User: What surface does this minibinder cover on its target, a bacterial DUF4286 family protein?

Target: MDKETRGLMLNMATVDPAHEDEFNRWYHDEHIPDVRERFPQITRVRRYRATDGQEPRYLVVYEYDVSDEDELNRLISADHPMRKELWRLYDEAVGSFAQRTRRAFWQVYP

Starting binder: SLSSSEEAARQERIRQLLQVIAGAKRQLPDAIRYGGIAVSKEEIAQQRRFIAKHEEDLREVLAQ

Modelled complex:
Amino acid sequence: MDKETRGLMLNMATVDPAHEDEFNRWYHDEHIPDVRERFPQITRVRRYRATDGQEPRYLVVYEYDVSDEDELNRLISADHPMRKELWRLYDEAVGSFAQRTRRAFWQVYP
Amino acid sequence: SLSSSEEAARQERIRQLLQVIAGAKRQLPDAIRYGGIAVSKEEIAQQRRFIAKHEEDLREVLAQ
């Protein structure tokens, strides 16, 4: 079976600049590894900073190898036990100085 | 009383807090609208507390 990365989840973050270095270090050193360990369906992670100086300044893109939108929705659901665990870790580590939104997309082209 | 370098830092902090508050306020409606199954009520509550906390920080800096 060929690998498919048709699912996408985007997280956009506003972060208090006073804690920006801490947020970035934690995100790269702890958070992305924690997410990938719990969701082996993730095939690629790329993290970006906005170029227009406006909040939310950070975007992370997670690509998922899943068979359909229902599987993607199950993996991203806030009720998923691994999502509950990741939320607790996020809130504990950076919740006082970072805020995010999440939105999932299904590939329609190509 | 604050030195000139301390006043510059205070003014920078005010600017930072205004940006953070504005960004968070723009994001909150999207989190509610697009979060669906992906965002919990606890996460929405944290986002409201985040805004309130930074508004309090701003009031404190302004009162210096």

Model: Its two helices and their connecting loop lie across the target's strands around T14 and Q99, reaching nearby loops and the helix carrying W87. All structures and binding changes here are computed from modelled interfaces, not measured.

User: What do the binder mutations Q19R and E43Y do?

Model: Together they are predicted to be damaging. R19 gains a salt bridge to target E55 but sits near the target's positive R57. Y43 still rests against target W87 and hydrogen-bonds to the R100 backbone, but gives up the salt bridge to R100. Either charge effect could be responsible.

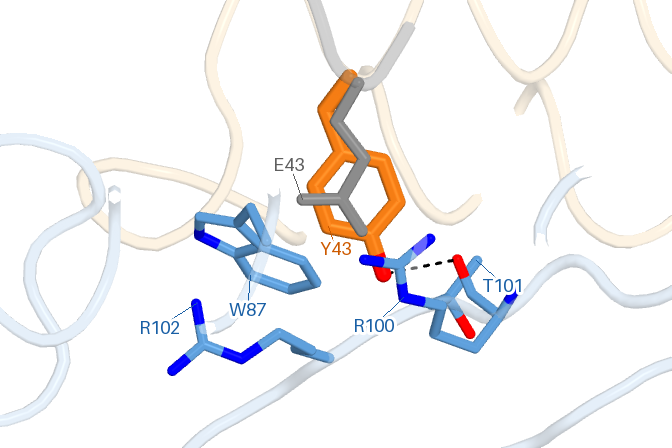
E43Y beside target W87, R100 and R102, with the old side chain gray, the new one orange and target residues blue. The close-ups each come from a single predicted structure, whose polar contacts are dashed; the text follows the consensus of the predictions, so the two can differ.

User: And G23N with A24L?

Model: This candidate is predicted to be severely damaging, and has no reliable modelled placement. G23 lies near target T14 and E55, while A24 fits against target Q99, so larger side chains may lack room.

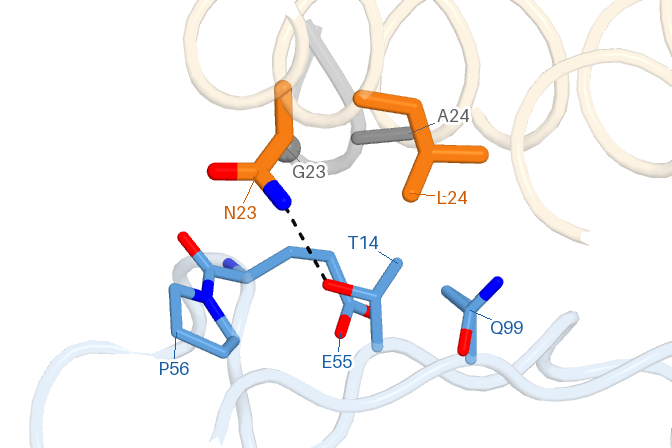
G23N and A24L with target T14, E55, P56 and Q99.

User: How about I37V, A38V and E43W?

Model: These are predicted to be damaging. The binder's loop loses its backbone hydrogen bonds to target A78 and R102. W43 lies against target W87, R100 and R102, but cannot replace glutamate's charge pairing.

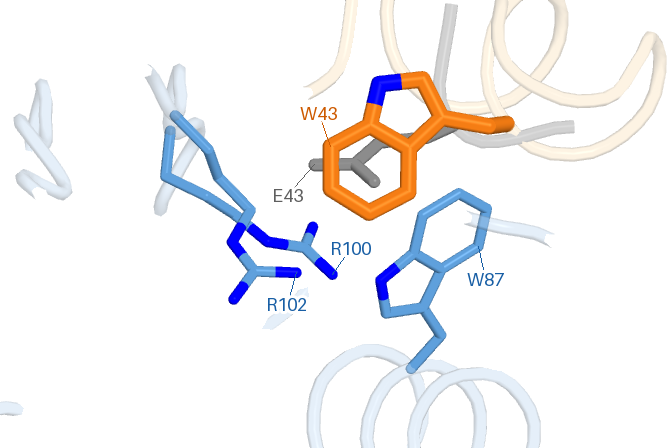
E43W with target W87, R100 and R102.

User: What about Q16E and I37P?

Model: The pair is predicted to be advantageous and becomes the running best. P37 drops the contact with target N73 but keeps the backbone bond to A78, perhaps stiffening the loop. E16 still touches target P17. It and binder D57 now sit near the target's negative D16, so the contacts do not readily explain the gain.

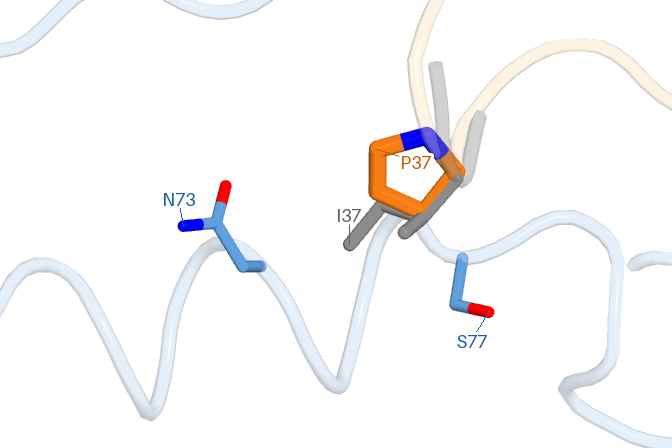
I37P near target N73 and S77.

User: On that design, R49S and F50Y?

Model: The combination is predicted to be damaging. S49 loses the salt bridge to target D91. Y50 hydrogen-bonds to the target backbone at T14 and F97, but binder A24, Q27 and Q46 lose contacts around target A98 and Q99, which may outweigh that.

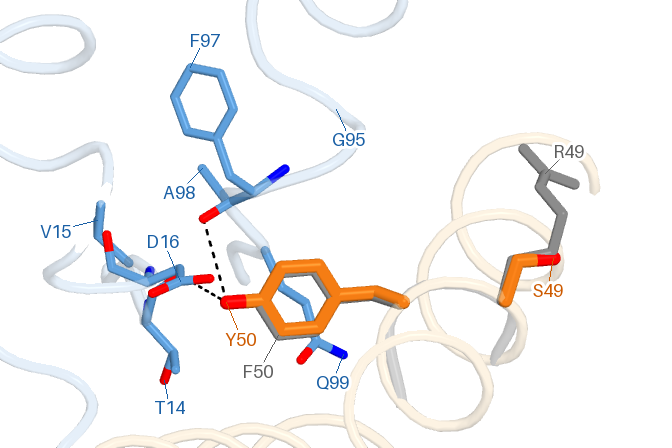
R49S and F50Y with target T14, F97, A98 and Q99.

User: A38I, V39Y and Q46T?

Model: They too are predicted to be damaging. I38 adds contact with target I76, and Y39 with T101 and R102. However, the shorter T46 barely reaches target W87 and loses glutamine's hydrogen bonds to the G95 and A98 backbone, a plausible cost.

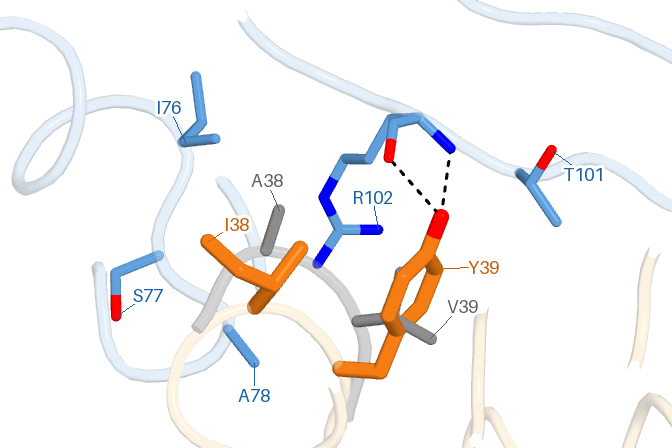
A38I and V39Y with target I76, T101 and R102.

User: What happens with Q19R, Y34E and A38D?

Model: The result is predicted to be damaging. R19 only grazes the target's G53 to E55 loop, and E34 loses the ring's contact with target R103. D38 keeps its backbone bond to target R102 but puts a charge against hydrophobic I76, probably a poor match.

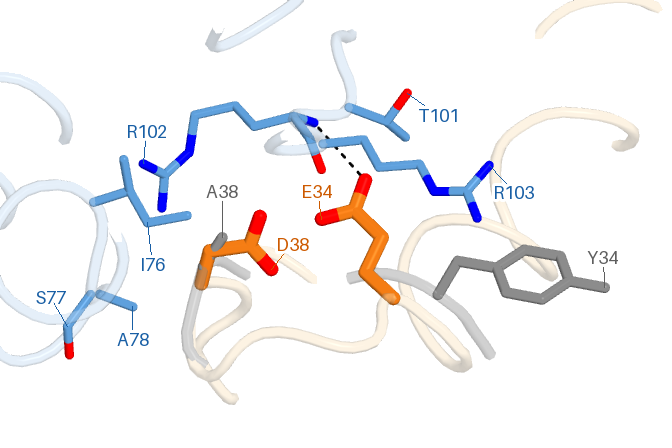
Y34E and A38D with target I76, R102 and R103.

User: And P37A with E43S?

Model: This pairing is predicted to be damaging. A37 preserves the backbone bond to target A78, but little S43 loses the R100 salt bridge and most contact with W87, making it the likelier cause.

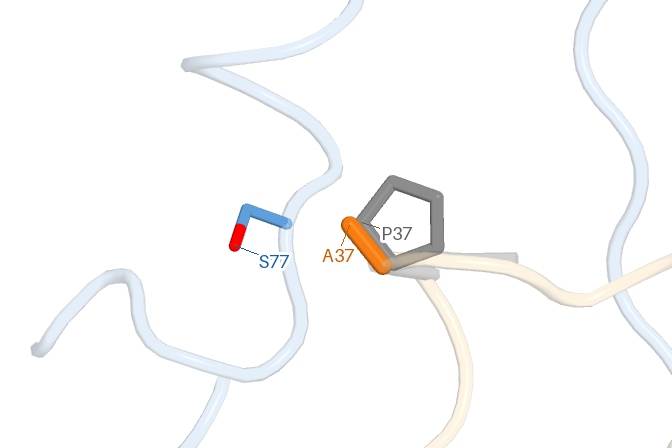
P37A beside target S77.

User: What about Q47M, E56A and L62E?

Model: This set is predicted to be advantageous, making it the running best. M47 stays against target Q99 but loses the hydrogen bond to the R100 backbone. Binder positions 56 and 62 have no lasting target contact. Other hydrogen bonds also disappear, so the contacts leave the gain unexplained.

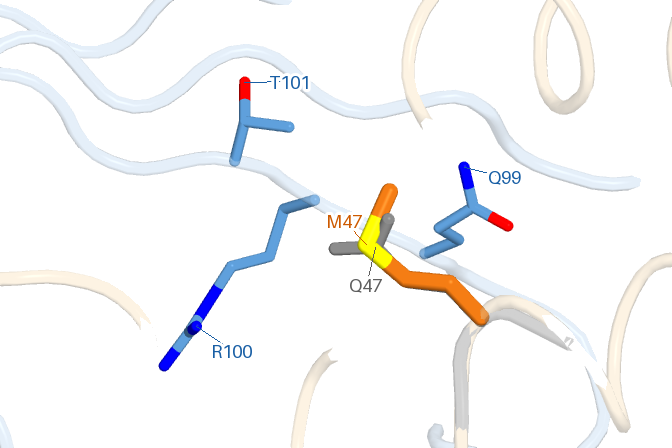
Q47M with target Q99, R100 and T101.

User: Building on that, Q19T and P29E?

Model: These are predicted to be advantageous, and join the running best. T19 only brushes the target's G53 to E55 loop and E29 makes no lasting contact, but removing a proline may steady the first helix. Binder Q27, R49 and H54 regain polar links to target T101, D91 and D16 respectively, while Y34 leaves target R103.

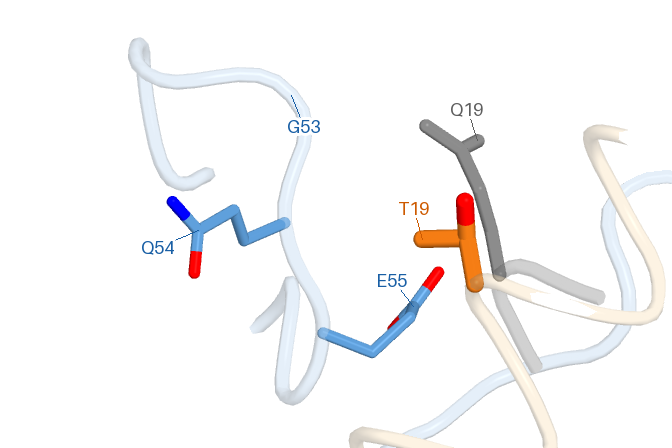
Q19T beside target G53, Q54 and E55.

User: How do Q27T, L28Y and E43V fare?

Model: They are predicted to be damaging. T27 touches target Q99 and T101 but loses glutamine's hydrogen bonds to them and to M12 and T14. Y28 finds no stable partner, and V43 retains target W87 without the R100 salt bridge. Both shortened side chains may reach too little.

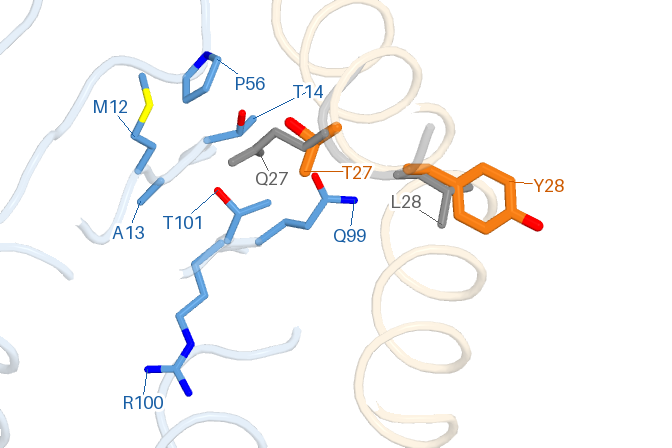
Q27T and L28Y with target M12, T14, Q99 and T101.

User: E16V and L28I?

Model: This candidate is predicted to be severely damaging. V16 still meets target P17 and I28 still skims Q99, while binder Q46 loses contact with target W87. So little change hardly explains the drop, though both new side chains are beta-branched, which helices tend to disfavor.

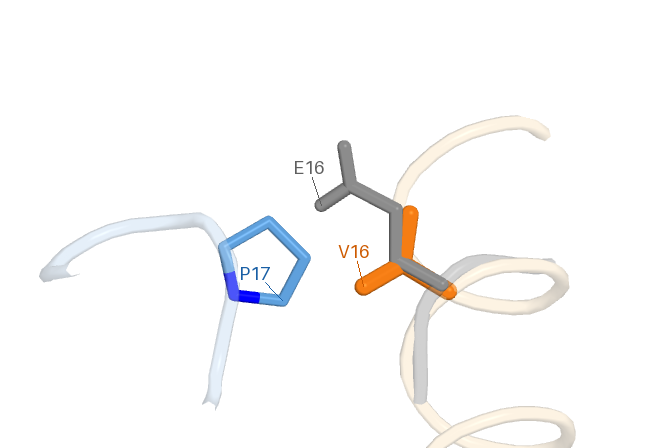
E16V beside target P17.

User: What about V20A, Q27L and E42Y?

Model: The trio is predicted to be tolerated, scoring about level, so the running best stands. L27 trades hydrogen bonds for broad contact with target M12 to T14, P56 and Q99 to T101, suggesting that good filling can compensate. A20 touches target D16 instead of T14, and Y42 makes no lasting contact.

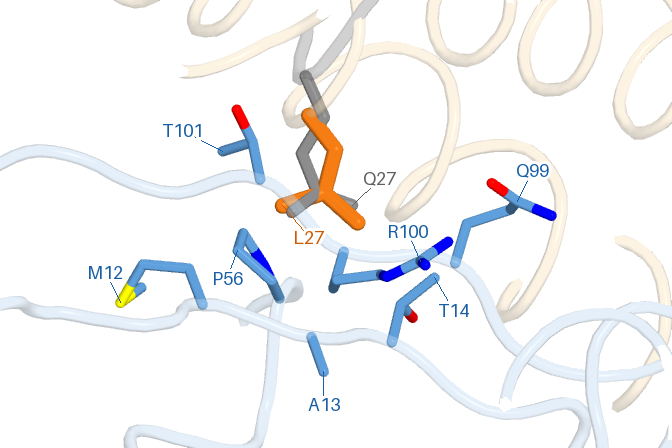
Q27L among target M12, T14, P56, Q99 and T101.

User: And E16Y, V20T and P37T?

Model: Together these are predicted to be severely damaging. Y16 keeps target P17 and T37 keeps the A78 backbone bond, while the more polar T20 loosens its contact with target T14. That alone seems small for such a drop; losing E16 may matter.

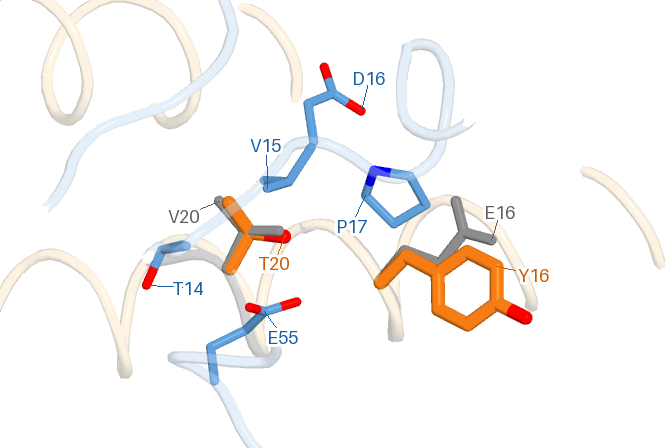
E16Y and V20T with target T14, D16 and P17.

User: E16K with M47R?

Model: The pair is predicted to be severely damaging, even though R47 restores the hydrogen bond to the target's R100 backbone and adds contact with T101. K16 still touches target P17. The contacts give no clear reason, but E16 is again replaced, and both mutations add positive charge.

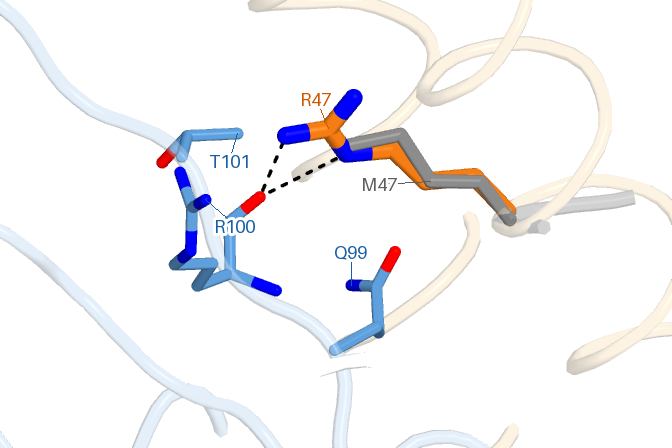
M47R with target Q99, R100 and T101.

User: How about E16Y, Q27D and F50I?

Model: This set is predicted to be severely damaging, leaving the binder's placement uncertain. Besides replacing E16, it puts a short, charged side chain where Q27 hydrogen-bonds, and removes the ring lying on target T14 and F97 to Q99. Any of these could contribute.

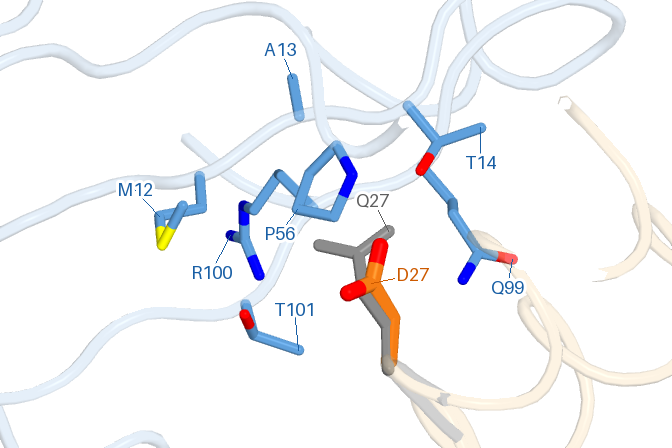
Q27D laid onto the earlier design's pose, with target M12, T14, Q99 and T101.

User: E42T and M47F?

Model: These are predicted to be damaging. T42 gains contact with target W87, and F47 spreads over Q99 to T101. Binder A24 and Q27 lose their hydrogen bonds to target Q99, so the rigid ring may be crowding them.

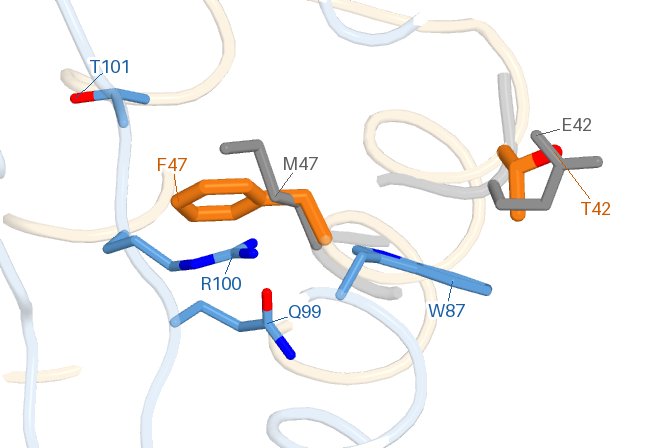
E42T and M47F with target W87, Q99, R100 and T101.

User: And V20I, Q27I and A38P?

Model: The combination is predicted to be severely damaging. I20 touches more of the target, and P38 keeps the backbone bond to target R102. I27 loses glutamine's hydrogen bonds without reaching target M12 to T14 as leucine does, so shape may matter here. Binder A24 also loses its bond to target Q99.

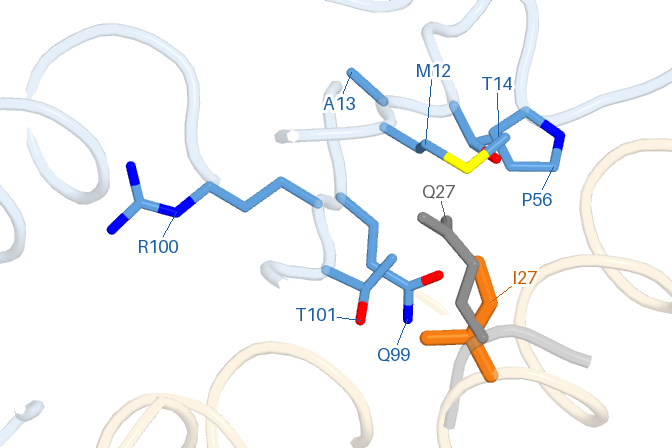
Q27I with target M12, T14, P56, Q99 and T101.

User: Which design comes out best overall?

Model: The one carrying Q16E, Q19T, P29E, I37P, Q47M, E56A and L62E. Its predicted binding is far better than the start's, with a confidently modelled interface. The mutations arrive in groups, so none earns individual credit.

Final binder: SLSSSEEAARQERIRELLTVIAGAKRQLEDAIRYGGPAVSKEEIAQMRRFIAKHEADLREVEAQ

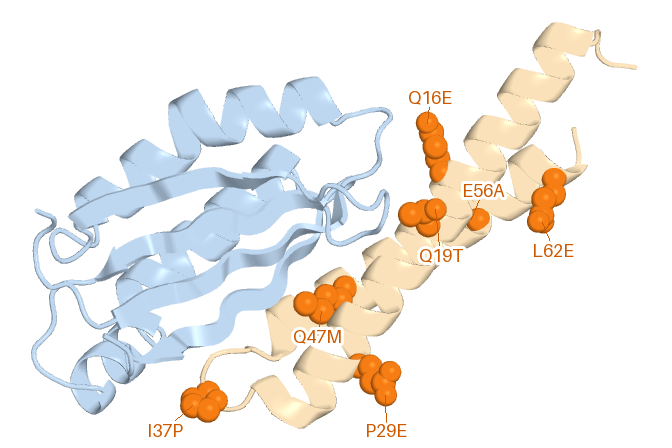
The final complex, target pale blue and binder pale orange, with side chains that differ from the start as orange spheres.

User: What does this target want from a binder?

Model: The predictions favor a close fit along the target's strands: binder Q27 hydrogen-bonding around T14 and T101, F50 covering F97 to Q99, flexible M47 against Q99, and long, polar Q46 reaching the G95 and A98 backbone. Leucine at 27 is tolerated alongside other mutations. Around this center, binder R13, E43 and R49 pair with target D16, R100 and D91 respectively, while the backbone of loop residues P37 and A38 bonds to target A78 and R102.

They also favor keeping E16, since every candidate replacing it fares far worse, though always with other mutations and for unclear reasons. The modelled results argue against enlarging binder positions 23 and 24 together, removing the charge at 43, or placing short or beta-branched side chains at 27. Extra contacts alone do not ensure better predicted binding.